# Designing a minibinder against a Roseimicrobium cupin

The target was the mannose-6-phosphate isomerase-like protein (cupin superfamily) from Roseimicrobium gellanilyticum.

Target sequence: MNLQFFPLSKQKRNRPYWGVMRFLGRMARDTTMYAVDFKDDSPHLWHYHKQDELIVVVKGEIEQAVLLPDGRIQKKKLKAGASVQLPKGTRHSARPEQPGTQVVFTIKGGDGIYRAYDEEGEWVGPGDLREG

Starting binder: GFLKKFLKEMAGKGLDPETAEDIVDIVYMISMIVDREELLERVEEIVKKYGLTKEQLKIVIELAKELIEFYKDRDPELSESMKEVYEVFKEVAS

Backbone model:
């Protein structure tokens, strides 16, 4: 058995509007991990997934906003080491609170493929493209 | 925009819109994979999951080609990475 190593310095990069995304690894076929370095002052706008998500802050700080079932918006600042679990269907948004903020997120379900929908339920395009 | 046009074209060519959306997201996300064996495995899984026919694979290959062009000026590094995905789809289709 050969171990697979995915050092960030050697990963290819995708550049969604809100940051730089890289592949970190995959397990159980349906679970995939990615790293994102937030672009300064670039929130990841409101969206949701049809998959479960776990976000861990590795560096810096985000303000995580979540739309609750009763319509209220809950906001919480998450510093390095903190995490949030986002069940499928949960509308959410994140804003970097300082330069150099990095998160790792895990998508479980749907073969681990990242897919997002806007507040109207429309597919936002690959990497949350948000074409005008 | 580009994606709306693609969705209409895919529906007209026999690849349903939901599958086309999935394939676009998949091509985008697997383009980050450096390891070719992992990439090949992912492409084979996609073909099996969606039951892609030879005809549908030709459509997917054209889709990958259009994505390469779409990103050429928007994210040149990603455009280059997608060429490997395109070649792997062609290999699986042969």
């Amino acid at each position: 058995m050969n171990l697979q190593f995915f050092p960030l310095s050697k990963q290819k990069r995708n550049r969604p509007y809100w940051g730089v995304m890289r592949f970190l690894g995959r397990m159980a076929r349906d679970t995939t991990m990615y790293a994102v370095d937030f672009k300064d002052d670039s929130p990841h706008l409101w969206h949701y997934h049809k998959q479960d998500e776990l976000i861990v802050v590795v560096k810096g700080e985000i303000e995580q906003a979540v739309l609750l079932p009763d319509g209220r918006i809950q906001k919480k600042k998450l510093k390095a080491g903190a995490s949030v679990q986002l069940p499928k269907g949960t509308r959410h948004s994140a804003r970097p609170e300082q330069p150099g903020t990095q998160v790792v997120f895990t998508i479980k379900g749907g073969d681990g493929i990242y897919r997002a929908y806007d507040e109207e339920g429309e597919w936002v395009g690959p990497g949350d493209l948000r074409e005008g | 925009g580009f994606l709306k046009k693609f969705l209409k074209e895919m529906a007209g060519k026999g690849l349903d819109p939901e599958t086309a959306e999935d394939i676009v997201d998949i091509v985008y996300m697997i383009s980050m994979i450096v390891d070719r064996e992992e990439l090949l495995e992912r492409v084979e899984e996609i073909v099996k999951k969606y039951g892609l026919t030879k005809e549908q694979l030709k459509i997917v290959i054209e889709l990958a080609k259009e994505l390469i062009e779409f990103y050429k000026d928007r994210d040149p590094e990603l455009s280059e990475s997608m060429k490997e995905v395109y070649e792997v789809f062609k290999e699986v289709a042969s």

All structures and effects on binding described here were computational predictions, not measurements.

## Helix 5 and the face of helix 2

Scoring the first mutant, Leu57→Met with Ser81→Asn, suggested better binding. Binder position 57 had no steady target contact with either side chain. On helix 5, Ser81 had only grazed target Lys12, whereas the longer Asn packed against it. That was a plausible source of the gain, although neither replacement was tested alone. This mutant became the parent.

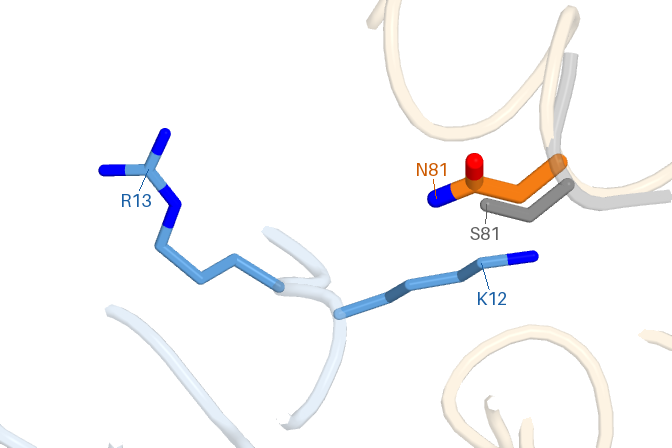
Ser81→Asn beside target Lys12 and Arg13, with the old side chain gray, the new one orange and target residues blue. Dashes in these pictures mark polar contacts in a single prediction; the discussion ignores those that don't recur across predictions.

The Lys4→Ala, Glu21→Ser and Tyr28→Glu mutant was predicted to be far less able to bind, and it could not be placed reliably on the target. In the parent, Lys4 had no steady contact, Glu21 touched target Trp123, and Tyr28 lay against target Asn14, Pro126 and Gly127. Trading that broad ring for a carboxylate was the likeliest cause.

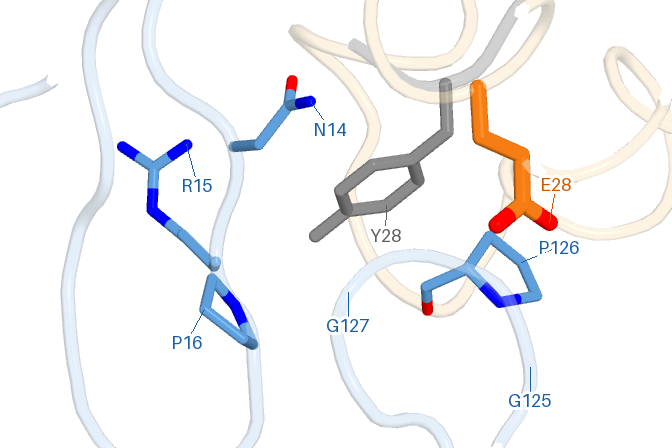
Tyr28→Glu laid onto the parent's pose, near target Asn14, Pro126 and Gly127.

With Asp25→Glu and Leu78→Phe, the modelled association seemed to hold. Glu25 kept the hydrogen bond to target Trp123 and extended to target Ile113 and Pro126, while Phe78 met target Asn14 more fully. However, binder Leu7, Met29 and Ile33 each lost hydrophobic packing, perhaps cancelling those gains. The parent was kept.

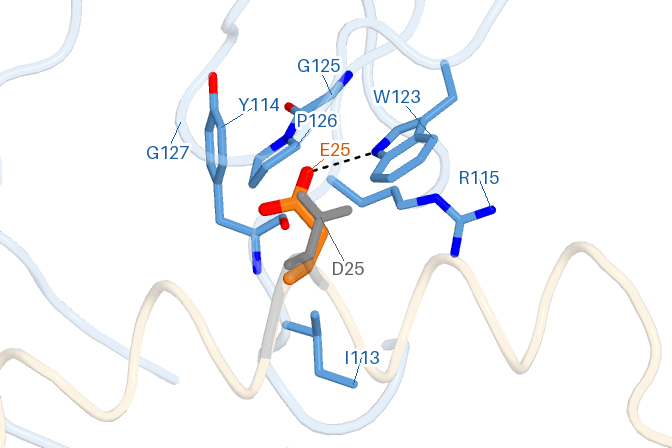
Asp25→Glu among target Ile113, Arg115, Trp123 and Pro126.

## The loop after helix 2

Val34→Tyr, Glu45→Trp and Asn81→Gln left predicted affinity greatly diminished. Tyr at binder position 34 contacted target Lys10 and Gln11 in place of Lys12, and Gln81 added a hydrogen bond to the backbone of target Arg13. On helix 3, Trp45 still touched target Arg29 but gave up the salt bridges to it and to target Arg26. Losing that charge pairing may have outweighed the new contacts.

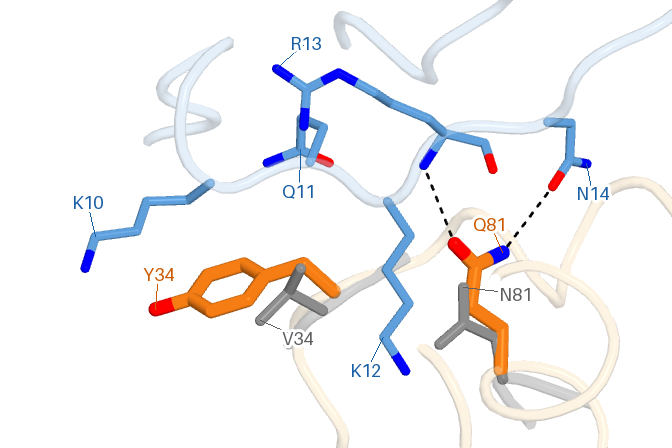
Val34→Tyr and Asn81→Gln along target Lys10 to Asn14.

For Val34→Asn with Leu78→Phe, computed target engagement was comparable to the parent's. Val34 had rested against target Lys12, while Asn hydrogen-bonded to the target backbone at Lys10 and Lys12. Phe78 again met target Asn14. Losses elsewhere, including binder Ile33's contact with target Phe23, may have offset these gains, and the mutant was not carried forward.

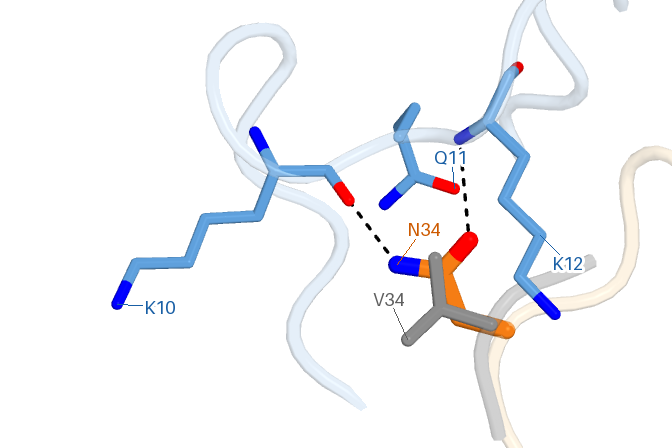
Val34→Asn beside target Lys10, Gln11 and Lys12.

## Helix 2 and the binder's N-terminus

For Phe2→Met with Asp25→Glu, the predicted strength of binding shrank. Met2 brushed target Leu129 and Glu131, where Phe had made no steady contact. Glu25 again reached target Pro126, but binder Met29 came away from target Met21 and Tyr114. The longer acid may have disturbed the seating of helix 2.

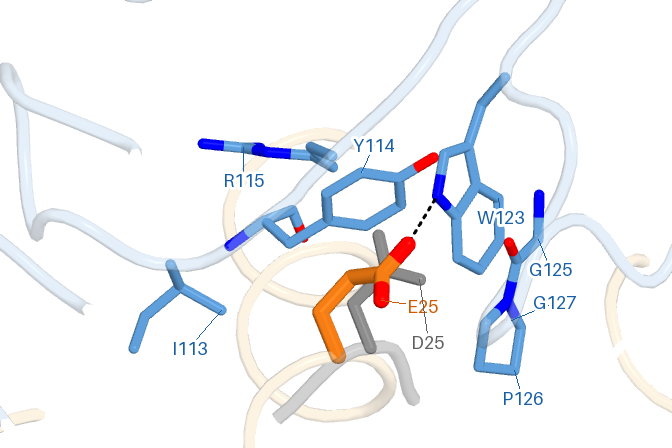
Asp25→Glu near target Arg115, Trp123 and Pro126.

Scoring Phe2→Leu with Ile30→Tyr suggested poorer binding. Leu2, like Phe, made no lasting contact, while Tyr30 pressed against target Ile113, which Ile30 had only skimmed. Binder Tyr50 and Asp75 lost hydrogen bonds, but salt bridges appeared elsewhere, so the contacts gave no clear explanation.

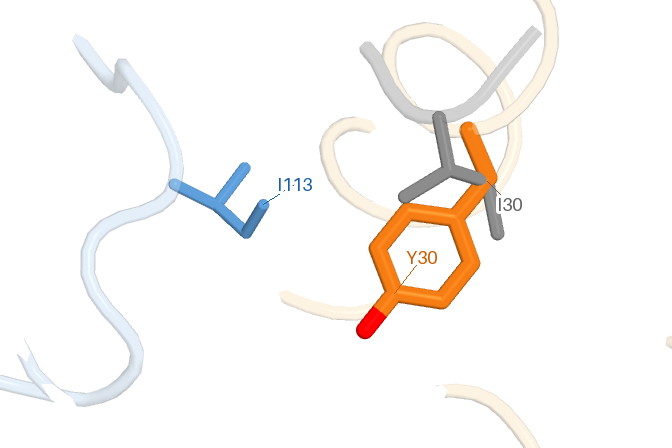
Ile30→Tyr next to target Ile113.

The Tyr28→Asn, Met29→Tyr and Met32→His mutant was expected to bind far less well and gave no trustworthy bound structure. Parent Met29 had contacted target Met21, Tyr34, Ile113 and Tyr114, and Met32 had contacted target Asn14, Met21, Arg22 and Tyr34. Flexible, nonpolar methionines probably fitted this largely hydrophobic surface better than rigid, more polar rings, though losing Tyr28 could have mattered as much.

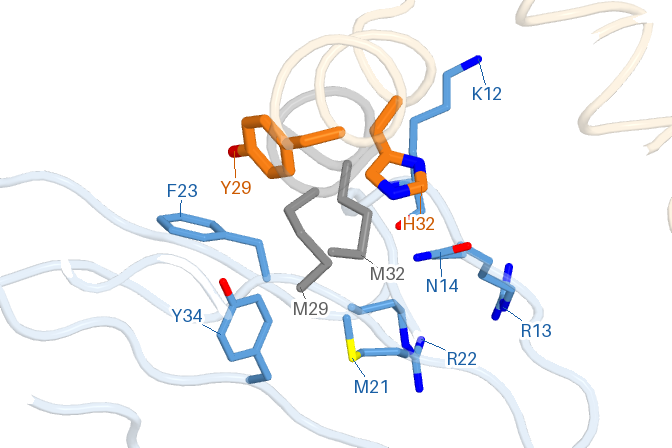
Met32→His and Met29→Tyr near target Met21, Arg22, Phe23 and Tyr34.

With Phe2→Met, Ser31→Asn and Val34→Asn, the modelled association seemed to improve. Met2 had no steady contact, and Asn31 kept serine's hydrogen bond to target Asn14. Asn34 exchanged valine's packing against target Lys12 for a hydrogen bond to its backbone, and also touched target Phe6. Binder Met32 now reached target Arg13 too. Met2 and Asn34 had each appeared earlier without a gain, which pointed to Asn31 or the combination without proving either. This mutant became the new parent.

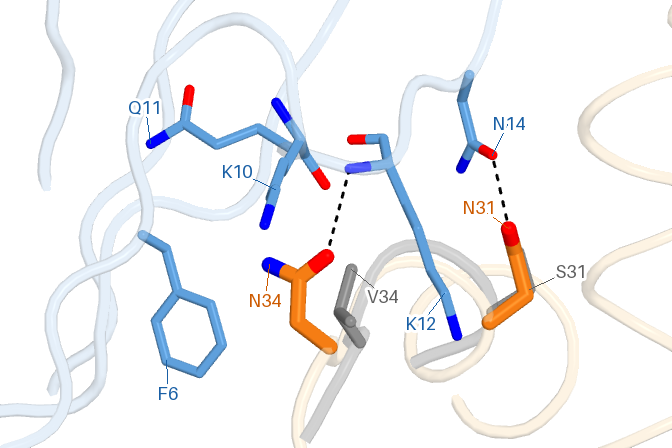
Val34→Asn and Ser31→Asn near target Phe6, Lys12 and Asn14.

## Around target Arg115 and Trp123

Asp25→Glu and Leu78→Phe, repeated on this parent, left predicted affinity sharply diminished. Glu25 again added target Ile113 and Pro126, but Phe78 gained no new partner, since Leu78 already lay against target Asn14. Binder Met32 lost target Lys12 and Arg13. A previously neutral pair thus became costly, possibly because it upset the new fit at the end of helix 2.

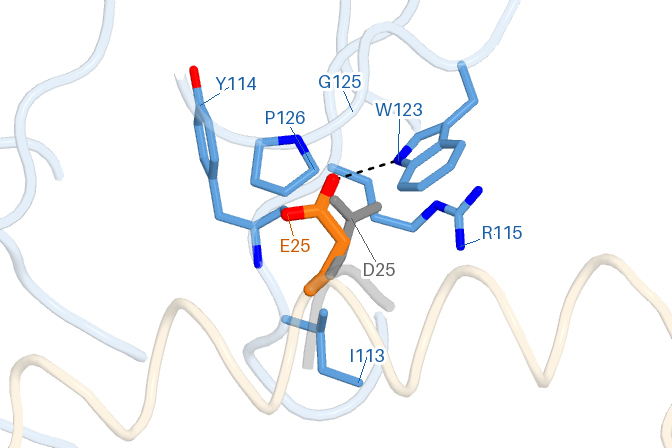
Asp25→Glu with target Ile113, Arg115, Trp123 and Pro126.

Asp22→Trp, Glu45→Trp and Tyr50→Asn greatly reduced computed target engagement, and no reliable pose emerged. Asp22 had formed a salt bridge with target Arg115, and Glu45 with target Arg26 and Arg29, while Tyr50 had been marginal. Putting bulky, neutral rings in place of acids that faced arginines was the probable problem.

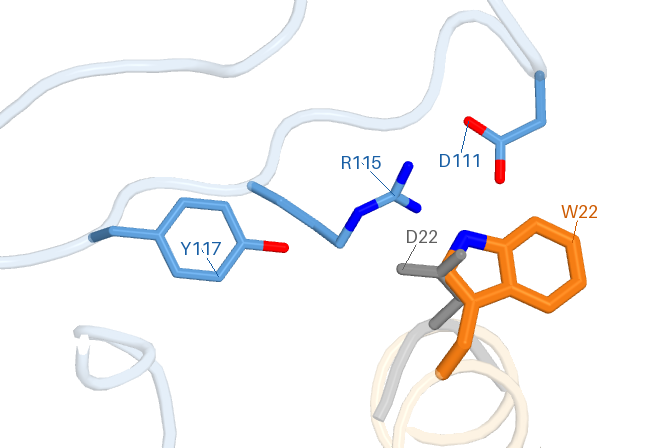
Asp22→Trp near target Asp111, Arg115 and Tyr117.

For Glu21→Lys with Leu78→Phe, predicted binding strength fell steeply. Both positions kept their target partners, Trp123 and Asn14 respectively, but binder Met32 again lost target Lys12 and Arg13. A positive charge may have been unwelcome near target Arg115, although the recurrence of that loss with Phe78 also cast suspicion on the ring.

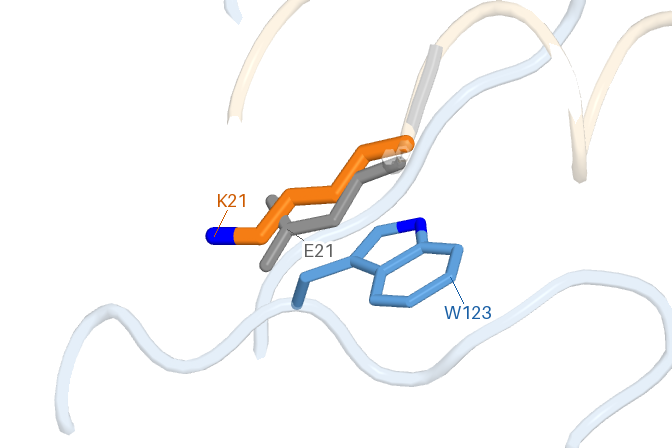
Glu21→Lys beside target Trp123.

Scoring Leu3→Trp, Lys49→His and Tyr71→Trp suggested much poorer binding. Binder positions 49 and 71 remained at the fringe of the interface. Leu3 had nestled against target Trp123 and Pro126, whereas Trp3 lay against target Leu129 instead. The indole may have been too large for leucine's place.

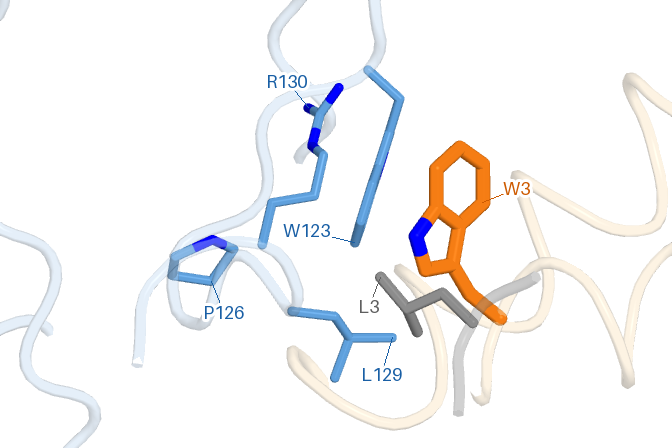
Leu3→Trp near target Trp123, Pro126 and Leu129.

## Around target Lys12, Phe23 and Ile113

The Met32→Tyr and Arg42→Met mutant was predicted to be much less able to bind. Met42 preserved packing with target Arg26 and Ile113 and removed a positive charge close to that arginine, which ought to have been favorable. Tyr32, however, lacked methionine's contacts with target Arg13, Met21 and Arg22, making it the stronger suspect.

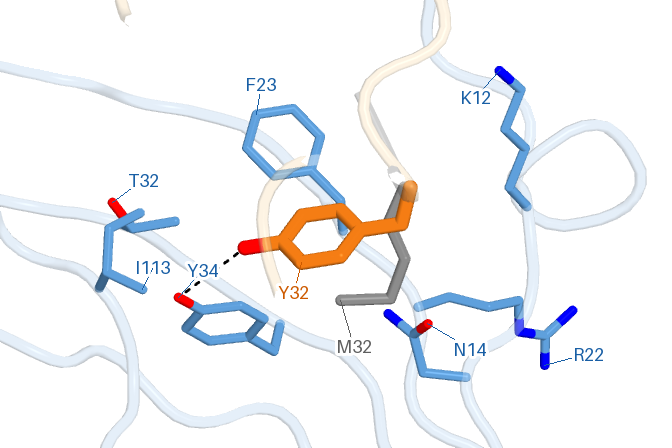
Met32→Tyr among target Lys12, Asn14, Phe23 and Tyr34.

With Ile30→Val, Asn34→Gln and Tyr71→Arg, the modelled association seemed to deteriorate badly. Binder positions 30 and 71 hardly reached the target before or after. Gln34 kept the hydrogen bond to the backbone of target Lys12 but lost target Phe6, and binder Tyr28 and Met32 both shed contacts. The extra methylene may have displaced the loop, though the other replacements could have contributed.

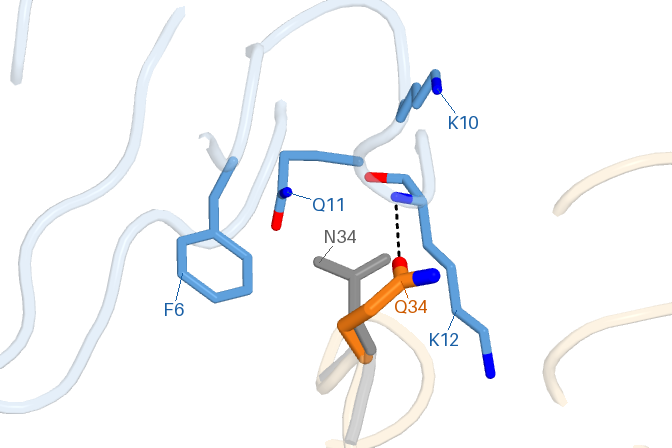
Asn34→Gln beside target Phe6 and Lys12.

Glu21→Gln, Ile26→Ala and Leu78→Ile left computed affinity lower than the parent's. Gln21 still met target Trp123, and Ile78 still met target Asn14. Ala26 scarcely reached target Ile113, against which isoleucine had packed, so lost hydrophobic contact was a reasonable explanation. Binder Met32 also slipped from target Lys12 and Arg13.

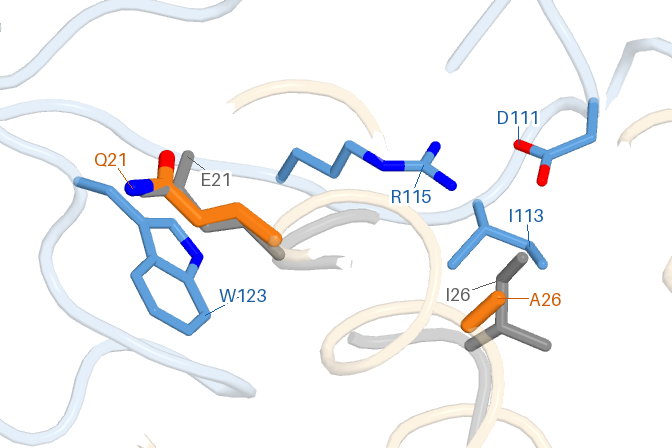
Ile26→Ala and Glu21→Gln near target Ile113, Arg115 and Trp123.

The binder replacements Phe6→Tyr, Glu21→Met and Asn34→Val strongly reduced predicted target engagement. Binder position 6 still had no steady contact, and Met21 retained target Trp123. Val34 returned to packing against target Lys12, giving up the backbone hydrogen bond and the contact with target Phe6. That loss may have mattered in this parent, as may removing the acid at position 21.

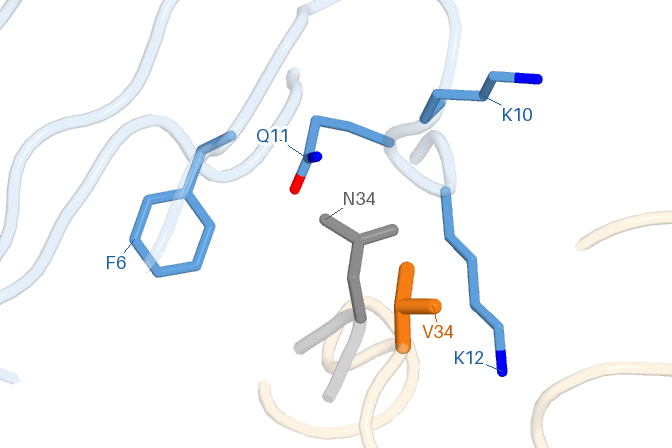
Asn34→Val beside target Phe6, Gln11 and Lys12.

## The whole interface

The best design was the last parent, carrying Phe2→Met, Ser31→Asn, Val34→Asn, Leu57→Met and Ser81→Asn. It was predicted to bind far better than the starting binder, with a confidently modelled interface.

Final binder: GMLKKFLKEMAGKGLDPETAEDIVDIVYMINMINDREELLERVEEIVKKYGLTKEQMKIVIELAKELIEFYKDRDPELSENMKEVYEVFKEVAS

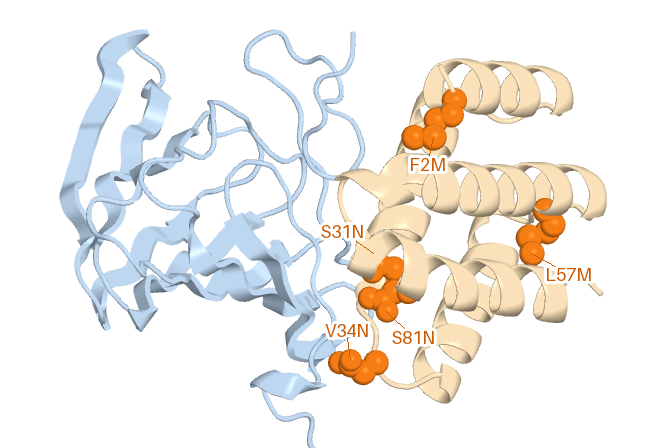
The final complex, with the target pale blue, the binder pale orange and side chains that differ from the start as orange spheres.

The predictions favored a binder built around a hydrophobic face on helix 2. Ile26 lay against target Ile113, aromatic Tyr28 against target Pro126 and Gly127, and flexible Met29 and Met32 over target Met21 and Tyr34. Binder Leu3 and Val24 extended this face to target Trp123.

Around that core, they favored acids facing the target's arginines: Asp22 and Asp25 by Arg115, Glu45 by Arg26 and Arg29, and Asp75 and Glu77 by Arg15. Short amides at binder positions 31, 34 and 81 suited the target loop from Lys12 to Asn14.

Since every mutant combined replacements, advice on single positions remained an inference. The predictions disfavored mutants that put rings at binder positions 3, 29 or 32, shrank Ile26 or Tyr28, or removed the acids at 21, 22 or 45. In the final background they also favored keeping Asp25, Asn34 and Leu78, and avoiding changes that pulled Met32 away from target Lys12 and Arg13.